Minibinder design against a cyclophilin-like domain protein

The target is a cyclophilin-like domain-containing protein from Pseudomonadota. Its site spans strands and loops that mix aromatic rings, prolines and charged side chains.

Target sequence: MKVRFLTTSMGANAAWPLLWVTMLCFVPTARAQENLVKIRIALESSTVMATLDDNPTARDFAALLPLTLQLEDYASTEKISDLPKRLTRDGAPSASTGNVGDISLYAPWGNLAIFYRQGPHAPGLIRIGRITSGIEVLSHPGSMRATISRVD

Starting binder, a helical design of 92 residues: NLLLEYLLNPENLSDEEKKEAELQMVKFISKTIQRFIFSVLYNIAEALIAEGGEEKKKEIEKAKDEIQDKVVEKYNKIEKELEEEIREKYGQ

A model of the two together, with the target as the first chain:
């Protein structure tokens, strides 16, 4: 029994693809760093850092920045605030789970939700970003004034 | 916890603290009921879309969104009316 190998054609061309892949990795990496949307959530005495996802809802949110919001606790799992406009739901899943560190839109209210504890699976919940540092400050009870802006 | 103290030992709270606890309770109950209603509406819409097919999807989604907006509007009005009653109860 003979095993067929695709060695000759792929082997001869493997050097060229590896070179192209290396060049593409550098170019996308540099462009991704330049296009990565980082945000700062400035609280009264602390700063929380996050990144935004690459989706239409997150881009709509980014276009509203800078924003000053009053974050209020809901269910001891999330900080919520209304947004000044409804965000697009284009291409969004019908439901998602609010995982710790997630920044989400809750479509029925049009509000921002930031999860500092595990939330439930919820229809109408759309993730738009994620906390990268400072999440523990958001778990403190009570209303918080937040100024959200892009970094860069 | 202000709500826990309100429920268990209201005599230990000032009128301002009682007012704040009652205002927080109204908002929490309102939002919790609304999230439950919206979860039911999403499930109903998905079931209707599965039954009626893609040609009905836009109509069903629009009806769901209109019902959600009416629920939000109604609960906002109820919240404001209850909050006014609470503030009047405590002389504000």
């Amino acid at each position: 029994m003979k095993v067929r190998f695709l060695t000759t054609s792929m082997g001869a061309n493997a050097a060229w693809p590896l070179l192209w892949v290396t060049m593409l990795c550098f170019v996308p990496t540099a462009r991704a760093q330049e296009n990565l949307v980082k945000i700062r959530i400035a609280l009264e005495s602390s700063t929380v850092m996050a990144t935004l996802d690459d989706n239409p809802t997150a881009r709509d949110f980014a276009a509203l920045l800078p924003l000053t919001l009053q974050l209020e606790d809901y269910a001891s799992t999330e900080k919520i605030s209304d947004l000044p406009k409804r965000l697009t739901r284009d291409g969004a899943p019908s439901a998602s789970t609010g995982n710790v560190g997630d920044i989400s839109l809750y479509a029925p209210w049009g509000n921002l939700a930031i999860f500092y504890r595990q939330g439930p699976h919820a229809p109408g919940l759309i993730r738009i970003g994620r906390i990268t540092s400072g999440i523990e400050v958001l778990s403190h009870p009570g209303s918080m004034r937040a100024t959200i802006s892009r970094v860069d | 916890n202000l709500l826990l103290e309100y429920l268990l030992n209201p005599e230990n709270l000032s009128d301002e603290e009682k007012k704040e606890a009652e205002l927080q309770m109204v908002k929490f109950i309102s939002k919790t009921i609304q999230r439950f209603i919206f979860s039911v509406l999403y499930n109903i819409a998905e079931a209707l879309i599965a039954e009626g097919g893609e040609e009905k999807k836009k109509e069903i989604e629009k009806a769901k969104d209109e019902i959600q907006d009416k629920v939000v509007e109604k609960y906002n009005k109820i919240e404001k009316e209850l909050e006014e009653e609470i503030r009047e109860k405590y002389g504000q």

On the target, strands supply Tyr74, Glu78, Ile80, Tyr106 and Pro123, while loops supply Ala75, Arg86, Arg89, Ser94, Ala107, Pro108, Trp109 and Gly124. The starting binder meets this surface with helices 2 and 3.

Nothing here is measured in an assay; all structures and effects on binding are a model's predictions. Each candidate carries script-chosen mutations made on the template, meaning the best design so far.

Candidate 1. Swap in Val40Phe and the design ends up a stronger predicted binder. Position 40 is on binder helix 2, and neither valine nor the larger phenylalanine keeps a contact with the target, so the contacts do not explain the gain. This candidate becomes the template.

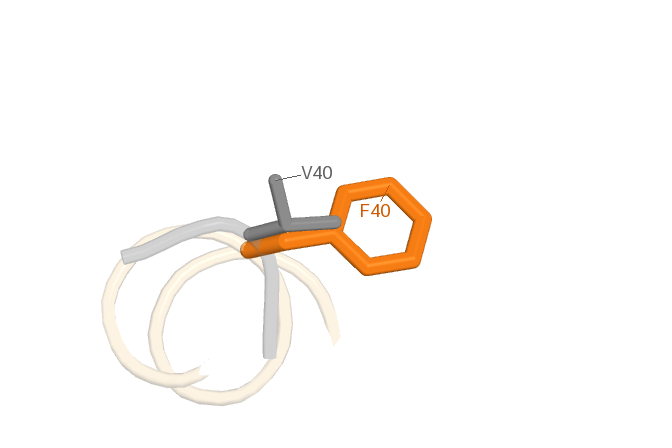
Val40Phe, with the old side chain gray and the new one orange; target residues, blue in close-ups, are too distant to appear here. Here and below, any dashes link polar atoms that lie close in one sampled model; the text follows the consensus of the predictions, so the two can differ.

Candidate 2. If we introduce Leu8Glu, what we expect to see is steady binding. A hydrophobic side chain on helix 1 becomes acidic, but neither form engages the target. The template keeps Leu8.

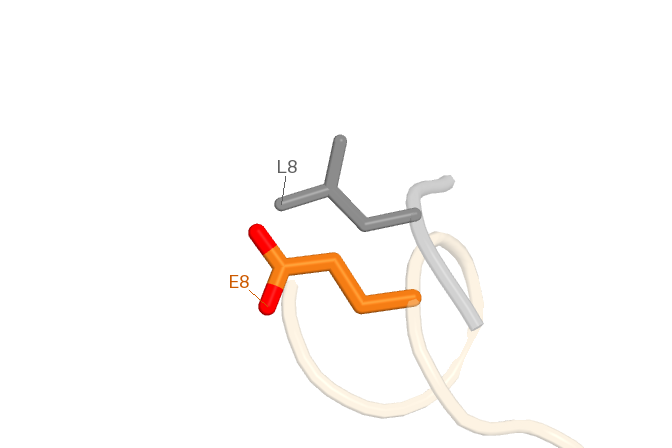
Leu8Glu, with no target residue near enough to draw.

Candidate 3. Relative to the template, Thr32Met with Asp65Tyr and Asp69Glu is predicted to bind far worse. On helix 2, Thr32 hydrogen-bonds to target Tyr74, which methionine only grazes. On helix 3, Tyr65 lies against target Arg89 where aspartate forms a salt bridge, and Glu69 keeps its charge but loses the bridge to target Arg86. Binder Phe28 also leaves target Ala75, and binder Lys64 is no longer near the like-charged Arg89. The lost polar pairings plausibly account for the drop, though no single mutation can be blamed. The template stands.

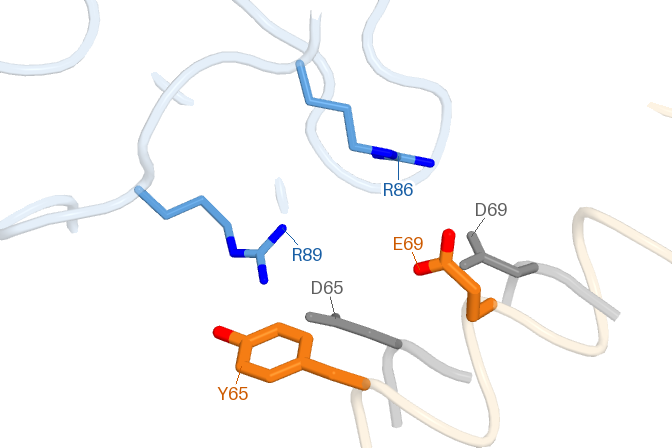
Asp65Tyr and Asp69Glu beside target Arg86 and Arg89.

Candidate 4. For the Leu23Glu, Glu83Gln and Glu85Lys variant, the computed strength of binding persists. These mutations alter charge on helix 2 (position 23) and helix 3 (83 and 85), with no lasting target contact before or after. They are not adopted.

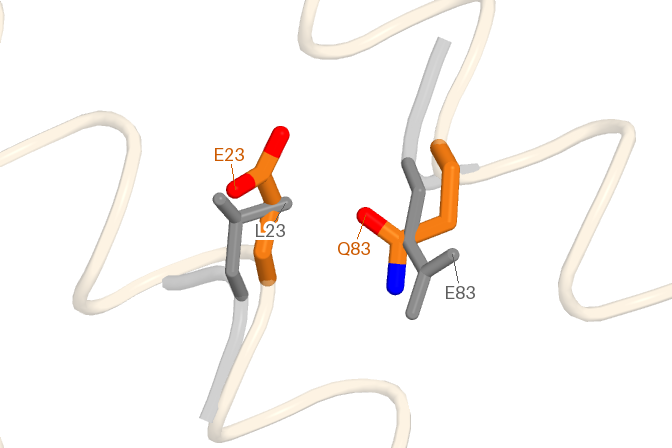
Leu23Glu and Glu83Gln, with no target residue in range.

Candidate 5. Swap in Arg35His, Tyr42Thr and Asp65Asn and the binder ends up far weaker in the prediction. In the template, Arg35 on helix 2 rests against target Tyr74, Tyr106 and Trp109 and forms a salt bridge with Glu78. Binder Tyr42 covers target Pro123 and Gly124, and binder Asp65 pairs with target Arg89. The variant cannot be placed reliably, so its contacts are unknown. Shorter side chains at 35 and 42 and lost charge at 35 and 65 could all contribute. The template is unchanged.

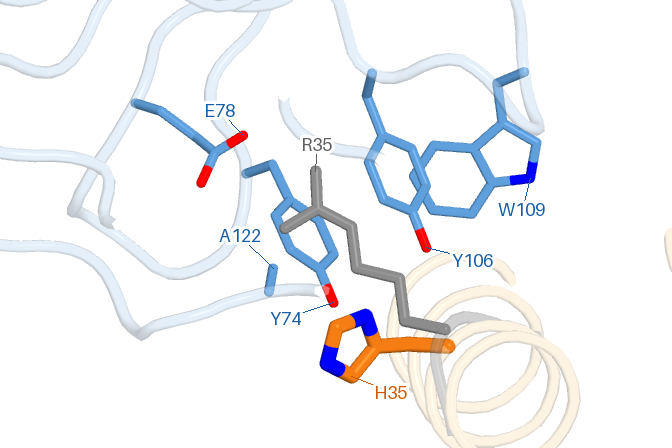
Arg35His, laid onto the template's pose, with target Tyr74, Glu78, Tyr106 and Trp109.

Candidate 6. If we introduce Glu51Ile, the model shows binding holding steady. This helix 2 position goes from acidic to hydrophobic without engaging the target in either form. Glu51 stays.

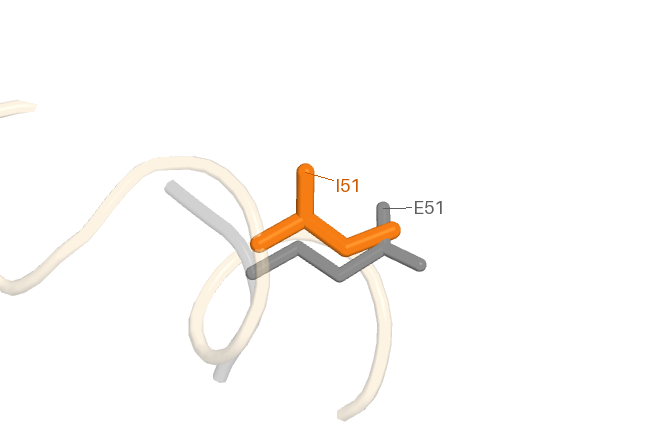
Glu51Ile, with no target residue close enough to show.

Candidate 7. Relative to the template, Asp15Glu is expected to bind about the same. The mutation preserves the charge and adds a methylene group at a helix 2 position outside the interface. It is not carried forward.

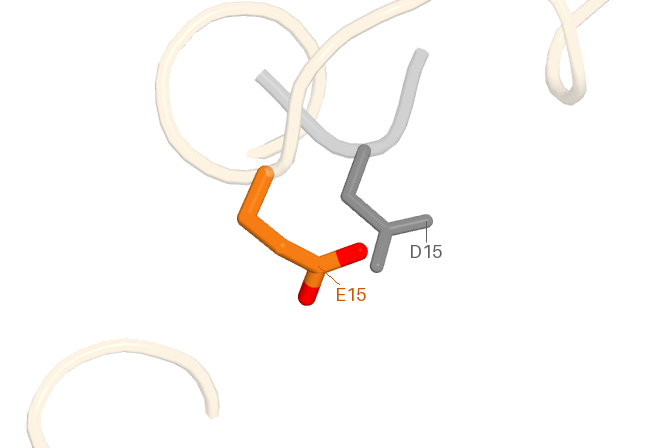
Asp15Glu, with no target residue nearby.

Candidate 8. For the Ser39Ala variant, the predicted strength of binding persists. Serine and alanine on helix 2 both sit against target Pro123, which suggests that this contact does not need the hydroxyl group. The template retains serine.

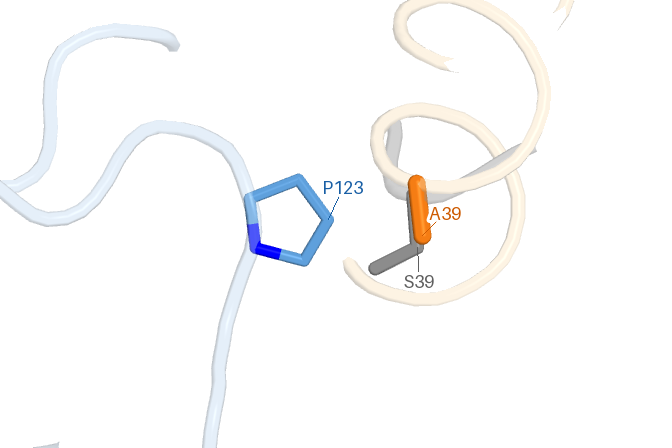
Ser39Ala next to target Pro123.

Candidate 9. Swap in Leu3Pro, Gly52Leu and Glu85Lys and the modelled binder ends up stronger. The positions lie on helices 1, 2 and 3 respectively, and none holds a target contact before or after. An effect on the binder's own fold is conceivable, since leucine favors a helix more than glycine does and proline is often tolerated at a helix start. Glu85Lys also appears in candidate 4, which shows no gain, but none of the three is tested alone. All three enter the template.

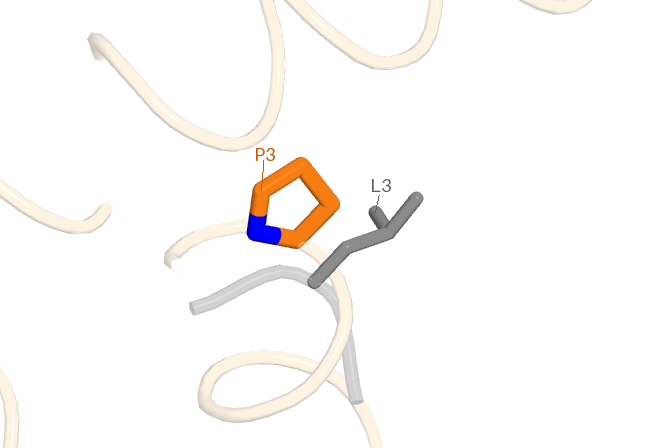
Leu3Pro, with no target residue within drawing distance.

Candidate 10. If we introduce Gln34Ile, Arg35Val and Phe38Val, what we expect to see is much looser binding. All three put branched aliphatic side chains on helix 2. Ile34 still touches target Trp109 but cannot make glutamine's hydrogen bond to it. Val35 reaches only target Tyr106, giving up Tyr74, Trp109 and the Glu78 salt bridge. Phe38 lies against target Tyr106, Pro108 and Trp109, whereas Val38 meets Pro108 and Pro123. The binder shifts, bringing its Glu79 against Trp109 while parting its Tyr42 from target Gly124 and its Asp65 from target Arg89. Together, the replacements seem to lack the reach and polar groups that suit this aromatic patch. None is kept.

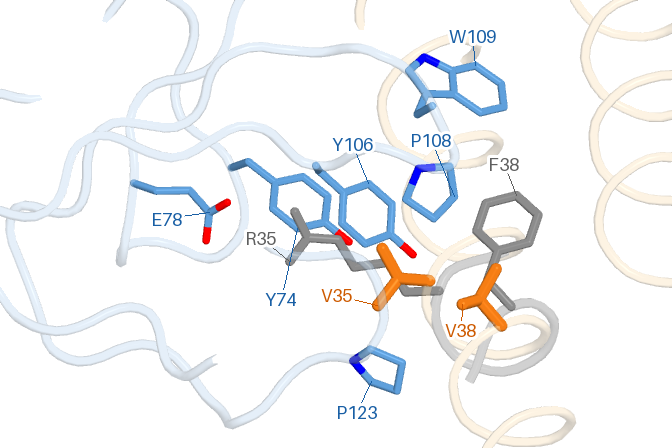
Arg35Val and Phe38Val among target Tyr74, Glu78, Tyr106, Pro108, Trp109 and Pro123.

Candidate 11. Relative to the template, Pro10Gly with Ser39Ile and Glu46Gln is predicted to bind worse. Position 10, in a loop, stays clear of the target. On helix 2, Ile39 maintains contact with target Pro123. Glu46, hydrogen-bonded to target Ser94 in the starting design, only brushes it in this template, and Gln46 has no stable partner. Binder Thr32 also loses its hydrogen bond to target Tyr74, and binder Tyr42 its contact with target Gly124. Since alanine is tolerated at 39, isoleucine's bulk may be nudging the helix, but the other mutations cannot be excluded. The template stands.

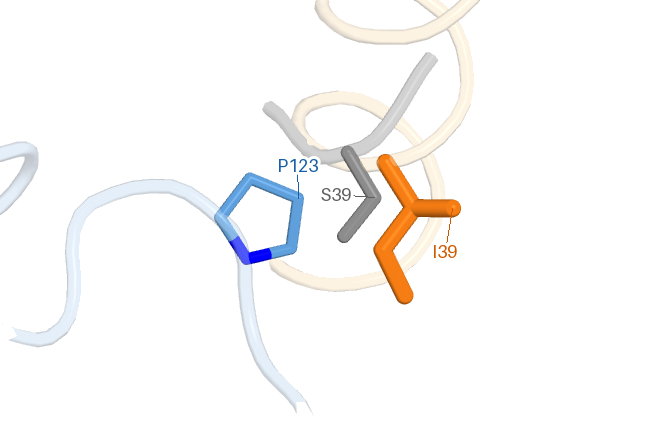
Ser39Ile next to target Pro123.

Candidate 12. For the Gln34Tyr variant, the computed strength of binding shrinks sharply. Gln34 both leans on target Trp109 and hydrogen-bonds to it, and with tyrosine there the model finds no dependable binding arrangement. This lone mutation shows that position 34 is sensitive, perhaps because a rigid ring neither fits the space nor reproduces the amide's hydrogen bond. Gln34 stays.

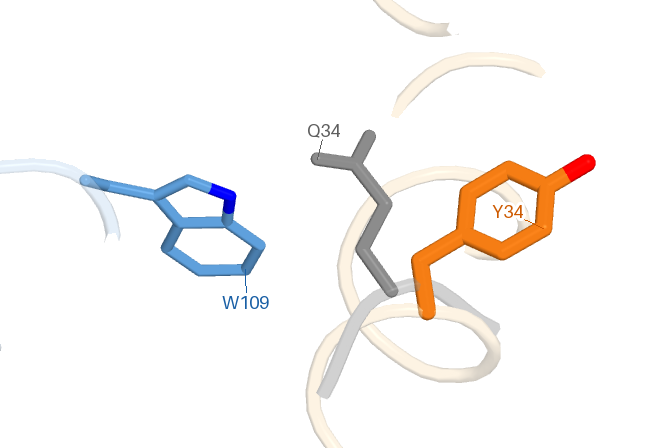
Gln34Tyr, laid onto the template's pose, with target Trp109.

Candidate 13. Swap in Gln34Tyr, Arg35Trp and Tyr42His and the design ends up a far weaker predicted binder. The mutations remove the amide that bonds to target Trp109 and the charge that pairs with target Glu78, and they shrink the ring over target Pro123 and Gly124. The variant's placement is too uncertain to assign new contacts. Gln34Tyr causes a large loss by itself, so little can be inferred about the other two. All are discarded.

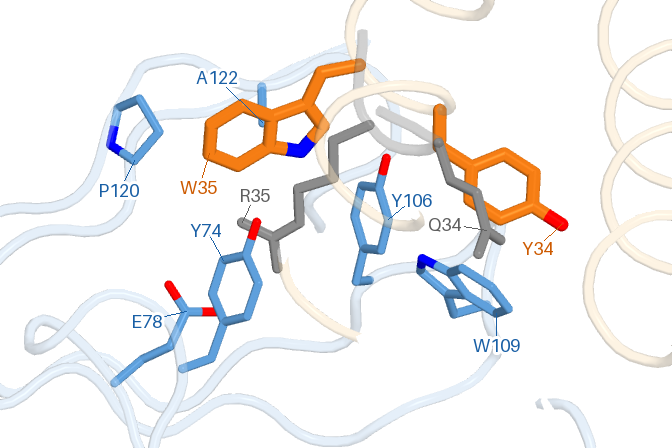
Arg35Trp and Gln34Tyr with target Tyr74, Glu78, Tyr106, Trp109, Pro120 and Ala122.

Candidate 14. If we introduce Lys31Leu, Phe38Ile and Asp69Tyr, the model shows much looser binding. In the template, the long Lys31 side chain on helix 2 runs along target Tyr74, Ile80 and Trp109. Binder Phe38 fits against target Tyr106, Pro108 and Trp109, and binder Asp69 forms a salt bridge with target Arg86. No trustworthy pose emerges for the variant. Lost reach, aromatic surface and charge pairing are all possible causes, and the template is unchanged.

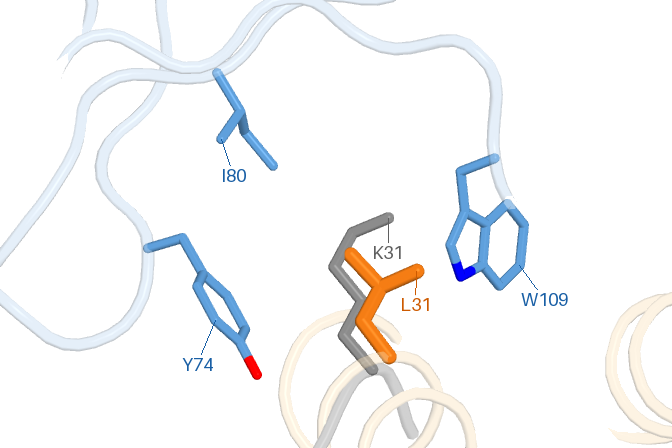
Lys31Leu with target Tyr74, Ile80 and Trp109.

Candidate 15. Relative to the template, Lys19Met is expected to bind about the same. It removes a positive charge from helix 2 at a position where neither side chain settles against the target. Lys19 stays.

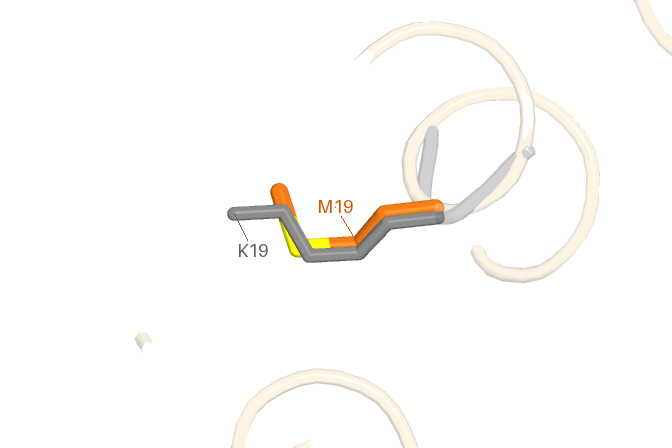
Lys19Met, with no target residue close enough to appear.

Candidate 16. For the Leu4Glu, Gln68Ile and Glu83Phe variant, the predicted strength of binding grows. Position 4 on helix 1 and position 83 on helix 3 have no persistent target contact in either form. At 68, on helix 3, both glutamine and isoleucine rest on target Pro108. A hydrophobic side chain may suit the proline ring better, although no variant isolates this mutation. All three are carried forward.

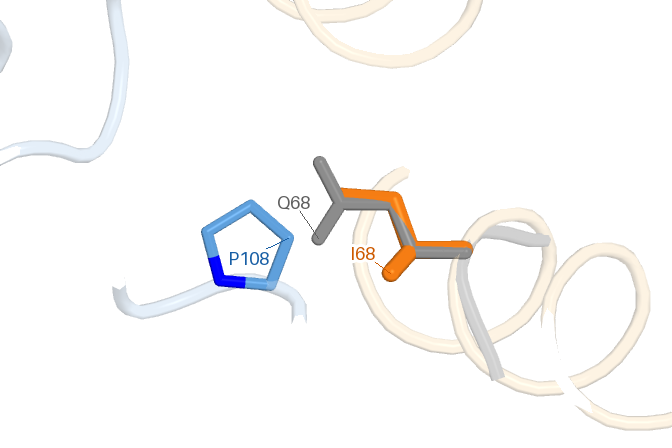
Gln68Ile next to target Pro108.

The best design overall is candidate 16, which is predicted to bind far better than the start and has a confidently modelled interface. It carries Leu3Pro, Leu4Glu, Val40Phe, Gly52Leu, Gln68Ile, Glu83Phe and Glu85Lys.

Final sequence: NLPEEYLLNPENLSDEEKKEAELQMVKFISKTIQRFIFSFLYNIAEALIAELGEEKKKEIEKAKDEIIDKVVEKYNKIEKELFEKIREKYGQ

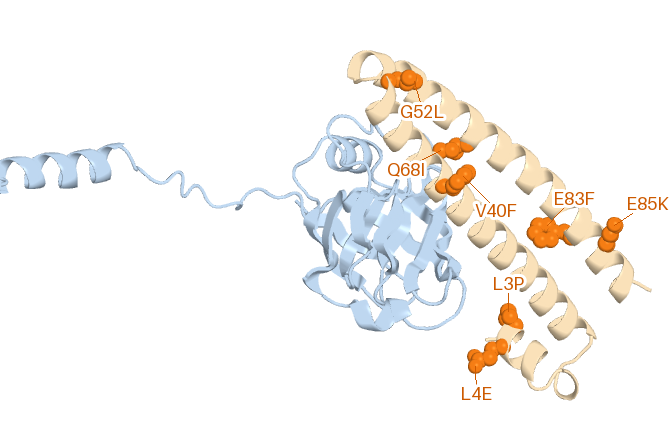
The final complex, with the target pale blue, the binder pale orange and side chains that differ from the start as orange spheres.

Against this target, the predictions favor preserving the binding face of helix 2. That means a long side chain at 31, a hydrogen-bonding threonine at 32, glutamine at 34 for target Trp109, and arginine at 35 to span the aromatic patch and pair with target Glu78. Aromatic rings at 28, 38 and 42 and a small residue at 39 complete the face. On helix 3, they favor aspartates at 65 and 69 opposite target Arg89 and Arg86, and possibly a hydrophobic residue at 68 over target Pro108. Of these positions, only 34 and 39 are tested singly, and 28 is never varied.

The predictions disfavor tyrosine at 34, along with combinations that trim the side chains around target Trp109 or break the salt bridges, and bulk at 39 is suspect. With that face intact, mutations outside the interface can still improve predicted binding, as Val40Phe does, though most of those tried leave it about the same.